Q: The target is a MafI family immunity protein from Gammaproteobacteria.

Target sequence: MNNLIEALNAGKRRGYEERCEIDGASFLFQYAIKKQNNLYYTYFFSVEESQMDVIEDDENEEIQTFRSLDEALSYLINRGAIVEKFSAIKNTLPF

Starting antibody Fv: VH: EVQLVQSGAEVKKPGSSVKVSCKASGYTFTGYLMHWVRQAPGQGLEWIGEILAYIDSTKYNQKFKDRATLTVDKSTSTAYMELSSLRSEDTAVYYCARLNNENGRLGFDVWGQGTLVTVSS VL: DIQMTQSPSSVSASVGDRVTITCKASQSIGNYLAWYQQKPGKSPKLLIYKASNLQSGVPSRFSDSGSGTDFTLTISSLQPEDFATYFCQQYNFFSTTFGGGTKVEIK

Co-folded model of the target and the binder:
């Protein structure tokens, strides 16, 4: 918990991605959060992997801005994020 | 097995407060939103609010903002809902429910058994 | 707040009937809609999440169609255990709201 807050206050981005099966179909989910200019920016992306090459990224991306960490985390949790999985992002997401 | 076990039924007088407990087991308590929902006799479901134990973050239905208080005890994996200034229309079954967001699943997949709170003079 | 208008408030049906229940949101909620079944004296049970996904253990006779503002729960062939009250729920990020409920009764 404190590591996430400290990282965000230091301008570091946190997030993760995961793959899972839902009703026999494979899905990719991506979650990220950063703090910039005293605002919290969130990134959410989801796609069924069989349709990845057909769907443009901006159609399945959600980027939102919040004034508080609480709101930003609640948004990502309501998109399926598990807060304990947030880590330093090894690969650059579009965010 | 994921379980939510609530405290027993209560009878309260108007103007008093009630505090309902919800003890969680079978999952990492701090990683999931806990919601509180009530149901008056013969009525539908009404959302009270949510709490995330990870950062002690709460969000309330505007209707209850001034009277409801959601808290957690991380050491016992227990959520609490306190409703103050009780009125007869607060008579309802009060539920805790977990939002399951694992693997992109999003729903209240586990509910407590409900706590009947009766407000009568 | 997003209002959820659920209809009908009740329906009388026989075993084997096809039953449809609708929910309309006052503004778009994408696919962030869930359906619950509740029997008397019991807690609600999750049937469908994110508009189209069956919860584990829920029979395939339950399905949803729709997105945005208009959603329909269908029970394709009603069984004796399906007589219950059904609720929709929106959970698009700033609050959650339930529909008023639909009681499915034996005819």
């Amino acid at each position: 918990m404190n590591n996430l807050i400290e990282a965000l206050n230091a301008g570091k981005r946190r997030g993760y991605e995961e793959r899972c099966e839902i009703d026999g179909a494979s899905f990719l989910f991506q979650y990220a959060i950063k703090k910039q200019n005293n605002l919290y920016y969130t990134y959410f992306f989801s796609v069924e992997e069989s349709q990845m090459d057909v769907i443009e990224d901006d159609e399945n991306e959600e980027i939102q801005t919040f004034r508080s960490l609480d709101e930003a985390l609640s948004y990502l949790i309501n998109r399926g994020a598990i807060v304990e999985k947030f880590s330093a992002i090894k690969n650059t997401l579009p965010f | 097995e994921v379980q939510l076990v609530q405290s027993g039924a209560e009878v309260k007088k108007p103007g008093s407060s009630v505090k309902v407990s919800c003890k969680a087991s079978g999952y990492t308590f701090t990683g999931y939103l806990m919601h509180w929902v009530r149901q008056a006799p013969g009525q539908g479901l009404e959302w009270i609010g949510e709490i995330l134990a990870y950062i002690d973050s709460t969000k309330y239905n505007q209707k209850f903002k001034d009277r409801a208080t959601l808290t957690v005890d991380k050491s016992t994996s227990t959520a609490y809902m306190e409703l103050s200034s009780l009125r007869s229309e607060d008579t309802a079954v009060y539920y805790c429910a977990r939002l399951n967001n694992e693997n992109g699943r999003l729903g209240f997949d586990v509910w407590g058994q409900g706590t009947l709170v009766t407000v009568s003079s | 707040d997003i209002q959820m208008t659920q209809s009908p408030s009740s329906v009388s049906a026989s075993v084997g009937d096809r039953v449809t229940i609708t929910c309309k949101a006052s503004q778009s909620i994408g696919n962030y809609l869930a359906w619950y079944q509740q029997k008397p004296g019991k807690s609600p049970k999750l049937l469908i999440y994110k508009a189209s996904n069956l919860q584990s253990g829920v029979p395939s006779r339950f399905s949803d169609s729709g997105s945005g503002t208009d959603f329909t729960l269908t029970i394709s062939s009603l069984q004796p255990e399906d007589f219950a009250t059904y609720f929709c729920q929106q959970y698009n990020f700033f609050s959650t709201t339930f529909g008023g409920g639909t009681k499915v009764e034996i005819k």

A: The structures and effects described here are all computed predictions, with no binding measurements behind them.

Q: Numbering each chain sequentially, with H: and L: for the antibody's heavy and light chains and no prefix for the target, what does H:N101→E do?

A: It is computed to be unfavorable, so the starting design remains the baseline. This CDR-H3 asparagine lies against G80 and hydrogen bonds to the backbone of I77 and A81. The mutant has no reliable predicted pose, but a longer, negatively charged side chain plausibly fits poorly so close to the target's backbone.

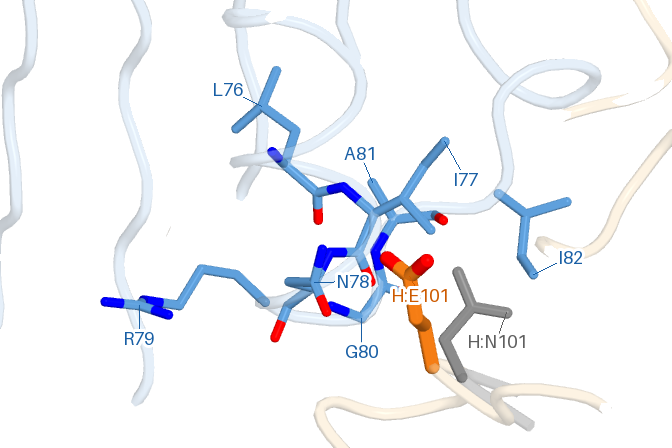
H:N101→E overlaid on the baseline pose near I77, G80 and A81, with the old side chain gray, the new one orange and target residues blue. In every panel, a dashed line is a polar contact in that particular model; the description keeps to bonds found in a majority of the models.

Q: What about H:N101→F?

A: The calculation disfavors it too. Phenylalanine cannot make asparagine's side-chain hydrogen bonds, and again the binding geometry is uncertain. Since a charged and an aromatic replacement both fare worse, their greater size may be the shared problem.

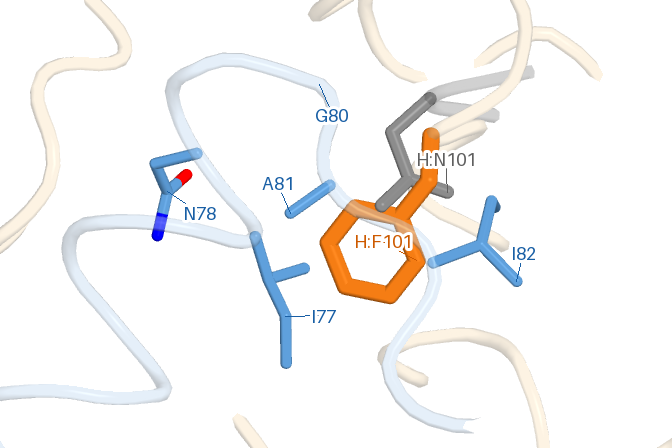
H:N101→F overlaid on the baseline pose, beside I77, G80 and A81.

Q: How does H:Y54→N fare in CDR-H2?

A: It is predicted to destabilize the complex. The tyrosine rests against M1, V83 and E84 and hydrogen bonds to the backbone of M1. Asparagine cannot be placed with confidence, though it is probably too small to cover the same surface.

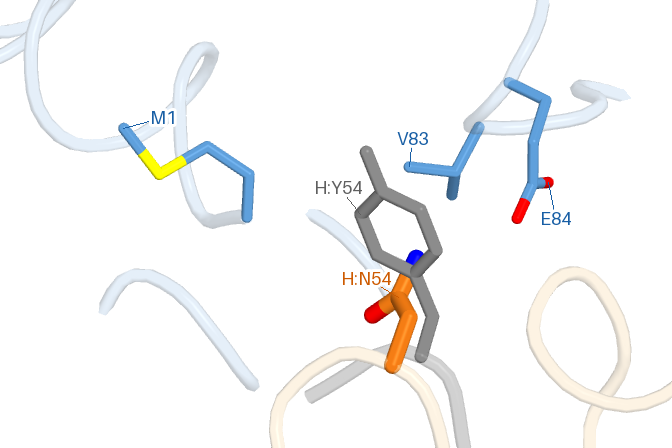
H:Y54→N with target residues M1, V83 and E84.

Q: And H:E50→Q, in the same loop?

A: The computed effect is neutral, and the baseline stays. Glutamate hydrogen bonds to S74, whereas glutamine only grazes it, and the bond from H:K59 to S74 also disappears. These polar contacts seem to contribute little on balance.

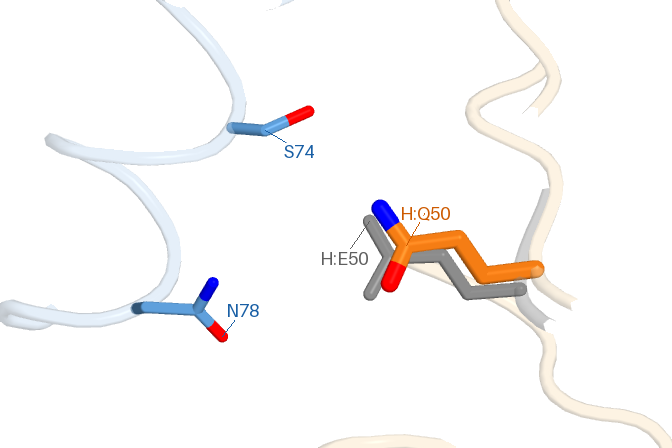
H:E50→Q with target residues S74 and N78.

Q: What happens with H:G104→K in CDR-H3?

A: It brings a large predicted gain and becomes the baseline. Glycine, lacking a side chain, scarcely reaches E18, C20, I22 and F29. Lysine stretches along C20, I22, F29 and G80, forms a salt bridge with E18, and hydrogen bonds to Y31 and the backbone of G80. Its hydrocarbon stem appears to suit the nonpolar surface while its charged tip finds polar partners.

Elsewhere, H:I55 trades contact with D70 for I5, H:N101 loses its bond to I77, and H:N103 leaves C20.

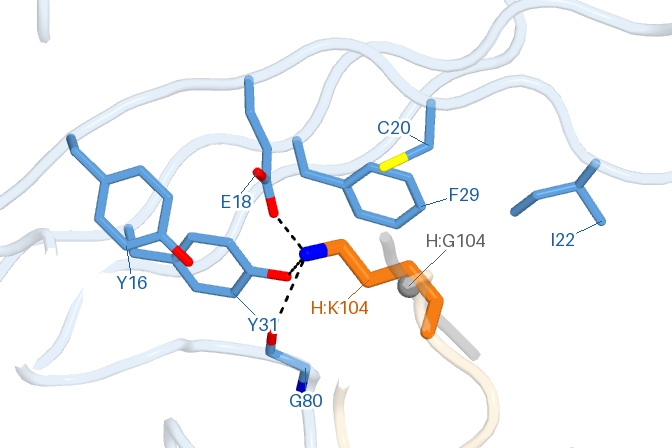
H:G104→K among target residues E18, C20, I22, F29, Y31 and G80.

Q: With that lysine in place, what does H:S57→R do?

A: It is expected to reduce affinity sharply, so serine stays. This small CDR-H2 residue sits against D70. Arginine might seem a natural partner for an aspartate, but the mutant yields no dependable pose. There may be too little room for it, whatever the attraction between charges.

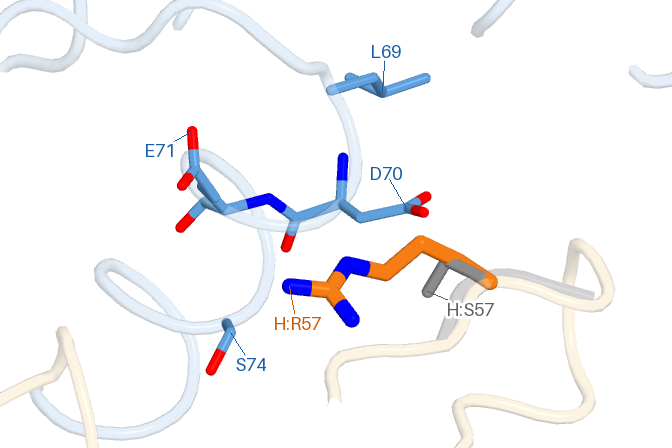
H:S57→R overlaid on the baseline pose, near D70, E71 and S74.

Q: On the light chain, how does L:F94→N compare?

A: The calculation has no real preference, and the replacement is not kept. This CDR-L3 phenylalanine only brushes E71, and asparagine only brushes F66, so there is little interaction to lose or gain.

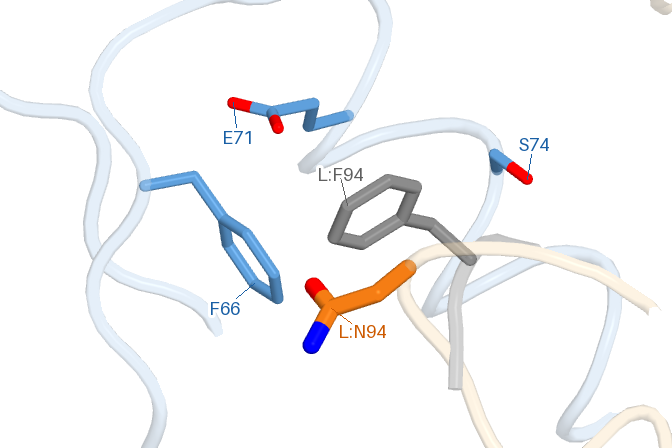
L:F94→N with target residues F66, E71 and S74.

Q: What about H:L99→F in CDR-H3?

A: This mutant is predicted to stabilize the complex and becomes the baseline. Leucine hardly reaches I77 and N78, while phenylalanine settles against both, suggesting that the ring fills a gap beside the target helix. The backbone of L:Y91 also gains a hydrogen bond to N78, while H:L106 loses contact with that residue.

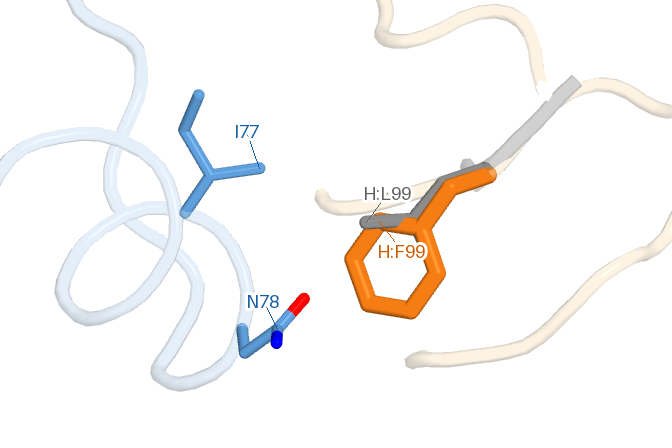
H:L99→F with target residues I77 and N78.

Q: What is the effect of L:F93→L in CDR-L3?

A: Predicted affinity is about the same, so phenylalanine stays. Leucine preserves the contact with Y75 and adds Q64. L:Y32 gains a hydrogen bond to E62, while L:F94 draws away from E71. An aromatic ring does not seem necessary for covering Y75.

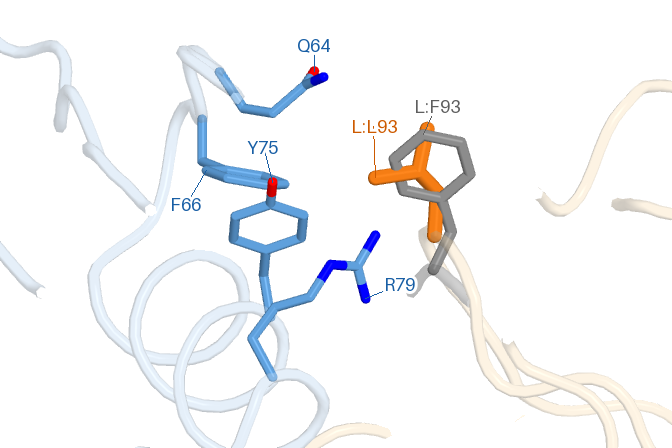
L:F93→L with target residues Q64, F66 and Y75.

Q: And H:K104→I?

A: That is a predicted loss, and lysine is retained. Isoleucine still lies against I22, F29 and G80, but it gives up the salt bridge with E18 and the hydrogen bonds to Y31 and the G80 backbone. This suggests that lysine's charged tip supplies something nonpolar contact alone cannot.

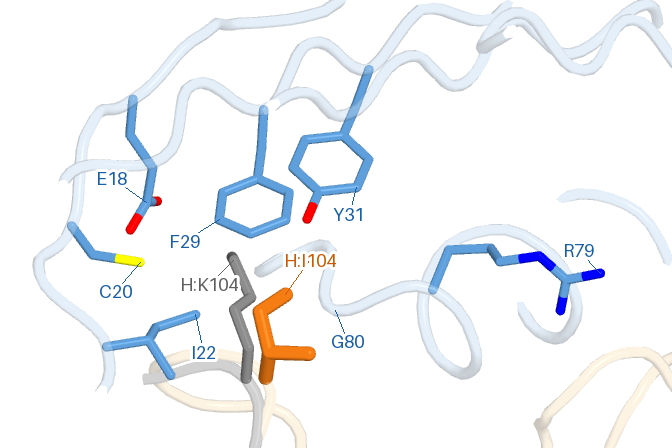
H:K104→I among target residues E18, I22, F29, Y31 and G80.

Q: How does H:G31→D fare in CDR-H1?

A: It is disfavored by the calculation. Glycine sits just within reach of E84, so aspartate puts one negative charge close to another. Repulsion is the likely cost. The neighboring H:T30 loses its hydrogen bond to E84, and L:F93 loses contact with Y75.

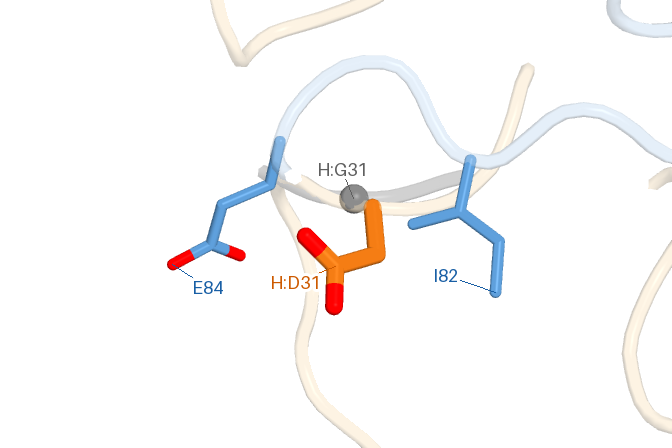
H:G31→D with target residues I82 and E84.

Q: What does H:L52→I do in CDR-H2?

A: It is computed to be unfavorable. Both isomers contact I77, but the mutant lacks the bond between H:T30 and E84. Isoleucine branches closer to the backbone and may fit differently, although the local contacts offer no clear explanation.

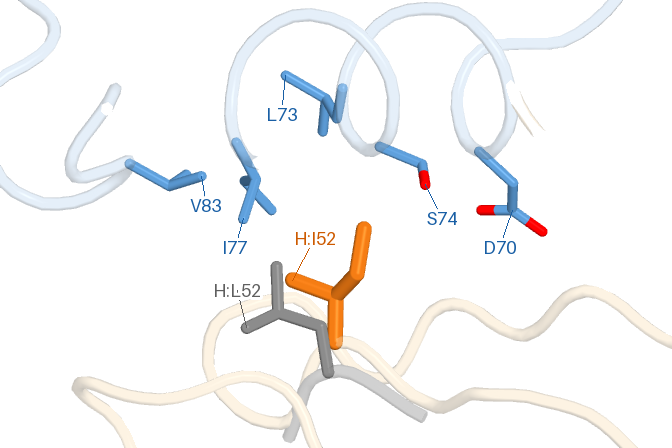
H:L52→I with target residues L73, S74 and I77.

Q: How does L:F94→N behave on the current baseline?

A: Once more there is no appreciable predicted change, and it is not adopted. Phenylalanine now rests fully against E71, while asparagine only skims F66 and E71. Even this closer contact appears dispensable.

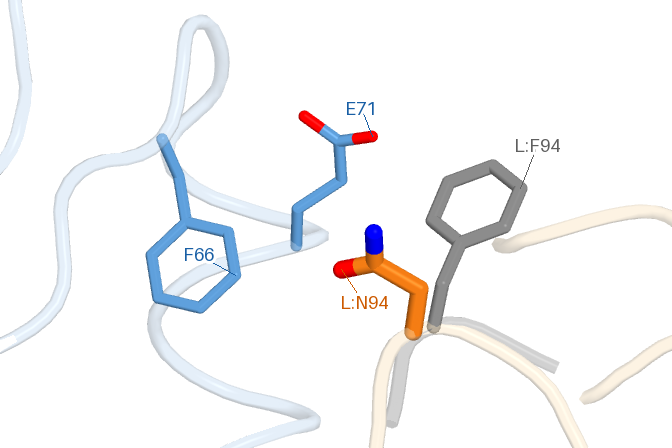
L:F94→N with target residues F66 and E71.

Q: What about H:L52→M?

A: It is expected to reduce affinity, so leucine stays. Methionine keeps the I77 contact and also reaches L73 and S74. Meanwhile H:I55 gains contact with D70, and H:K59 comes away from S74. The contacts alone do not explain the result, but together with the isoleucine mutant it suggests a preference for leucine's particular shape.

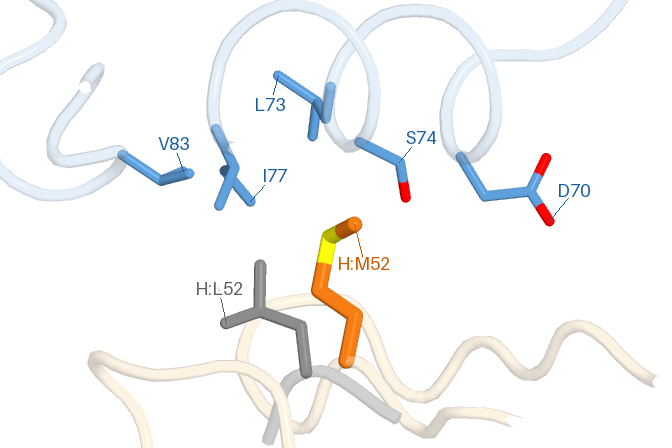
H:L52→M with target residues D70, L73, S74 and I77.

Q: What happens with H:N101→T?

A: The calculation favors it, making this the new baseline. Asparagine contacts I77 and G80 and hydrogen bonds to the backbone of A81, whereas threonine keeps only the G80 contact. Around it, however, H:K104 nestles against E18, H:L106 reaches G80, and the L:F94 backbone bonds to S74, though the L:Y91 backbone bond to N78 is lost.

A compact residue may let the surrounding loop settle better. That would also fit the predicted losses with the larger glutamate and phenylalanine.

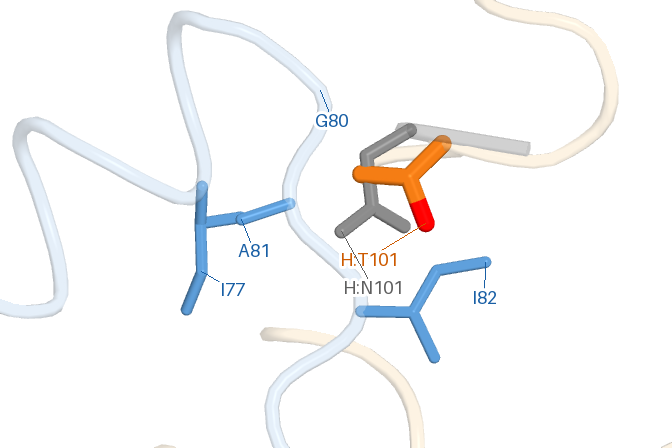
H:N101→T with target residues I77, G80 and A81.

Q: How does L:F93→I compare?

A: It is computed to be about even with the baseline and is not carried forward. Phenylalanine here contacts Q64 and Y75, and its backbone bonds to N78. Isoleucine instead contacts F66 and Y75. New hydrogen bonds from H:K59 to S74 and from the L:Y91 backbone to N78 may offset looser packing of H:K104 against E18 and G80, and of L:F94 against E71.

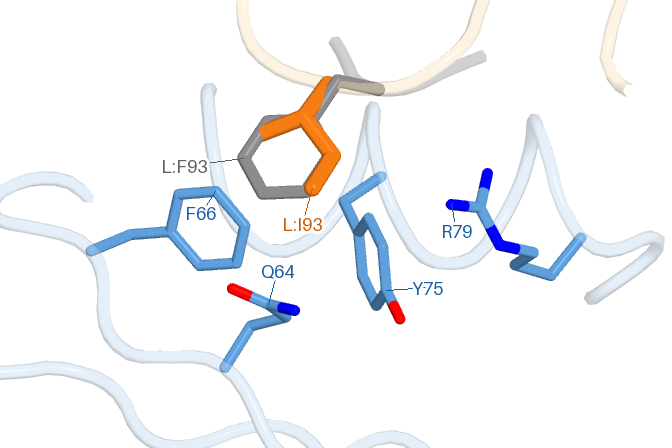
L:F93→I with target residues Q64, F66 and Y75.

Q: And H:L106→A in CDR-H3?

A: It is predicted to destabilize the complex. Leucine covers R79 and G80, while alanine makes no lasting contact, presumably because it is too short. The hydrogen bonds from L:Y32 to R79 and from the L:F94 backbone to S74 also vanish. Added contacts of H:K104 with Y31 and of L:Y91 with N78 apparently do not compensate.

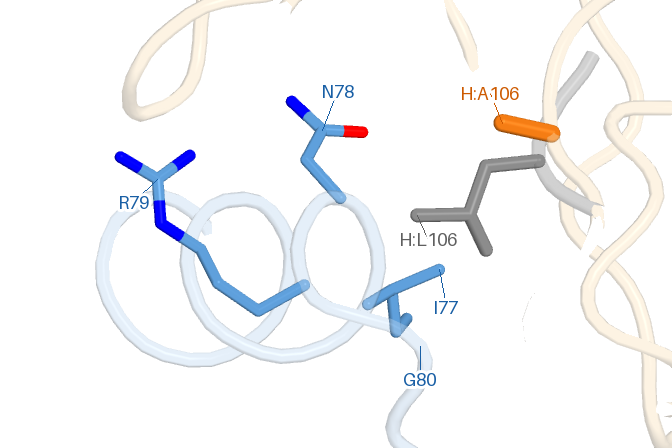
H:L106→A with target residues N78, R79 and G80.

Q: What does H:T30→Y do in CDR-H1?

A: Expected affinity is essentially unchanged, so threonine stays. Tyrosine preserves the hydrogen bond to E84 and also leans against that residue, while the L:F94 backbone bond to S74 is lost. The position seems to accept either hydroxyl-bearing side chain.

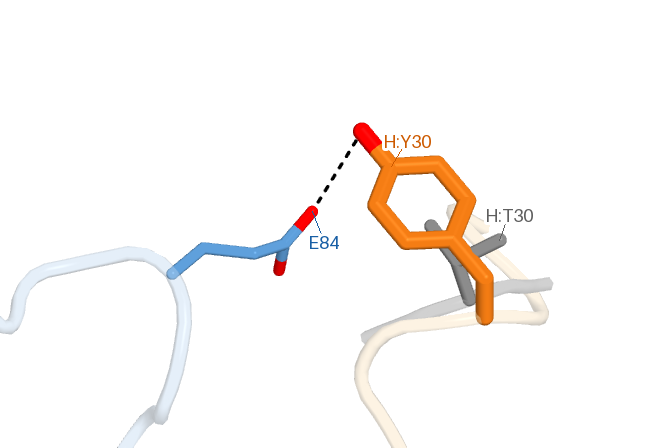
H:T30→Y with target residue E84.

Q: Which design ranks highest overall?

A: The one carrying H:L99→F + H:N101→T + H:G104→K, all in CDR-H3. It shows a large predicted gain over the start, and its interface is modelled with confidence.

Its sequence: VH: EVQLVQSGAEVKKPGSSVKVSCKASGYTFTGYLMHWVRQAPGQGLEWIGEILAYIDSTKYNQKFKDRATLTVDKSTSTAYMELSSLRSEDTAVYYCARFNTENKRLGFDVWGQGTLVTVSS VL: DIQMTQSPSSVSASVGDRVTITCKASQSIGNYLAWYQQKPGKSPKLLIYKASNLQSGVPSRFSDSGSGTDFTLTISSLQPEDFATYFCQQYNFFSTTFGGGTKVEIK

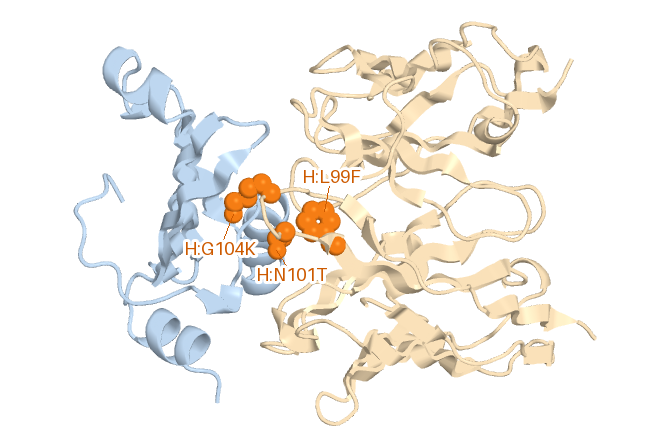
The whole final complex, with the target pale blue, the binder pale orange and the side chains of H:L99→F + H:N101→T + H:G104→K as orange spheres.

Q: What does this target want from a binder?

A: The predictions favor a closely fitted CDR-H3. The largest gain comes from H:K104, whose long stem crosses C20, I22 and F29 and whose positive tip meets E18, Y31 and the G80 backbone. They also favor an aromatic ring at H:F99 against I77 and N78, a compact residue at H:T101 beside G80, and enough nonpolar bulk at H:L106 to cover R79 and G80.

In CDR-H2, the preference is for H:L52 against I77, the broad ring of H:Y54 over V83 and E84, and the small H:S57 beside D70. H:T30, H:E50, L:F93 and L:F94 tolerate the replacements tried.

The predictions disfavor glutamate or phenylalanine in place of H:T101, arginine at H:S57, a negative charge at H:G31 next to E84, shrinking H:Y54 or H:L106, and swapping H:K104 for a purely nonpolar residue. Even conservative replacements of H:L52 are computed to be unfavorable, including one that touches more of the target.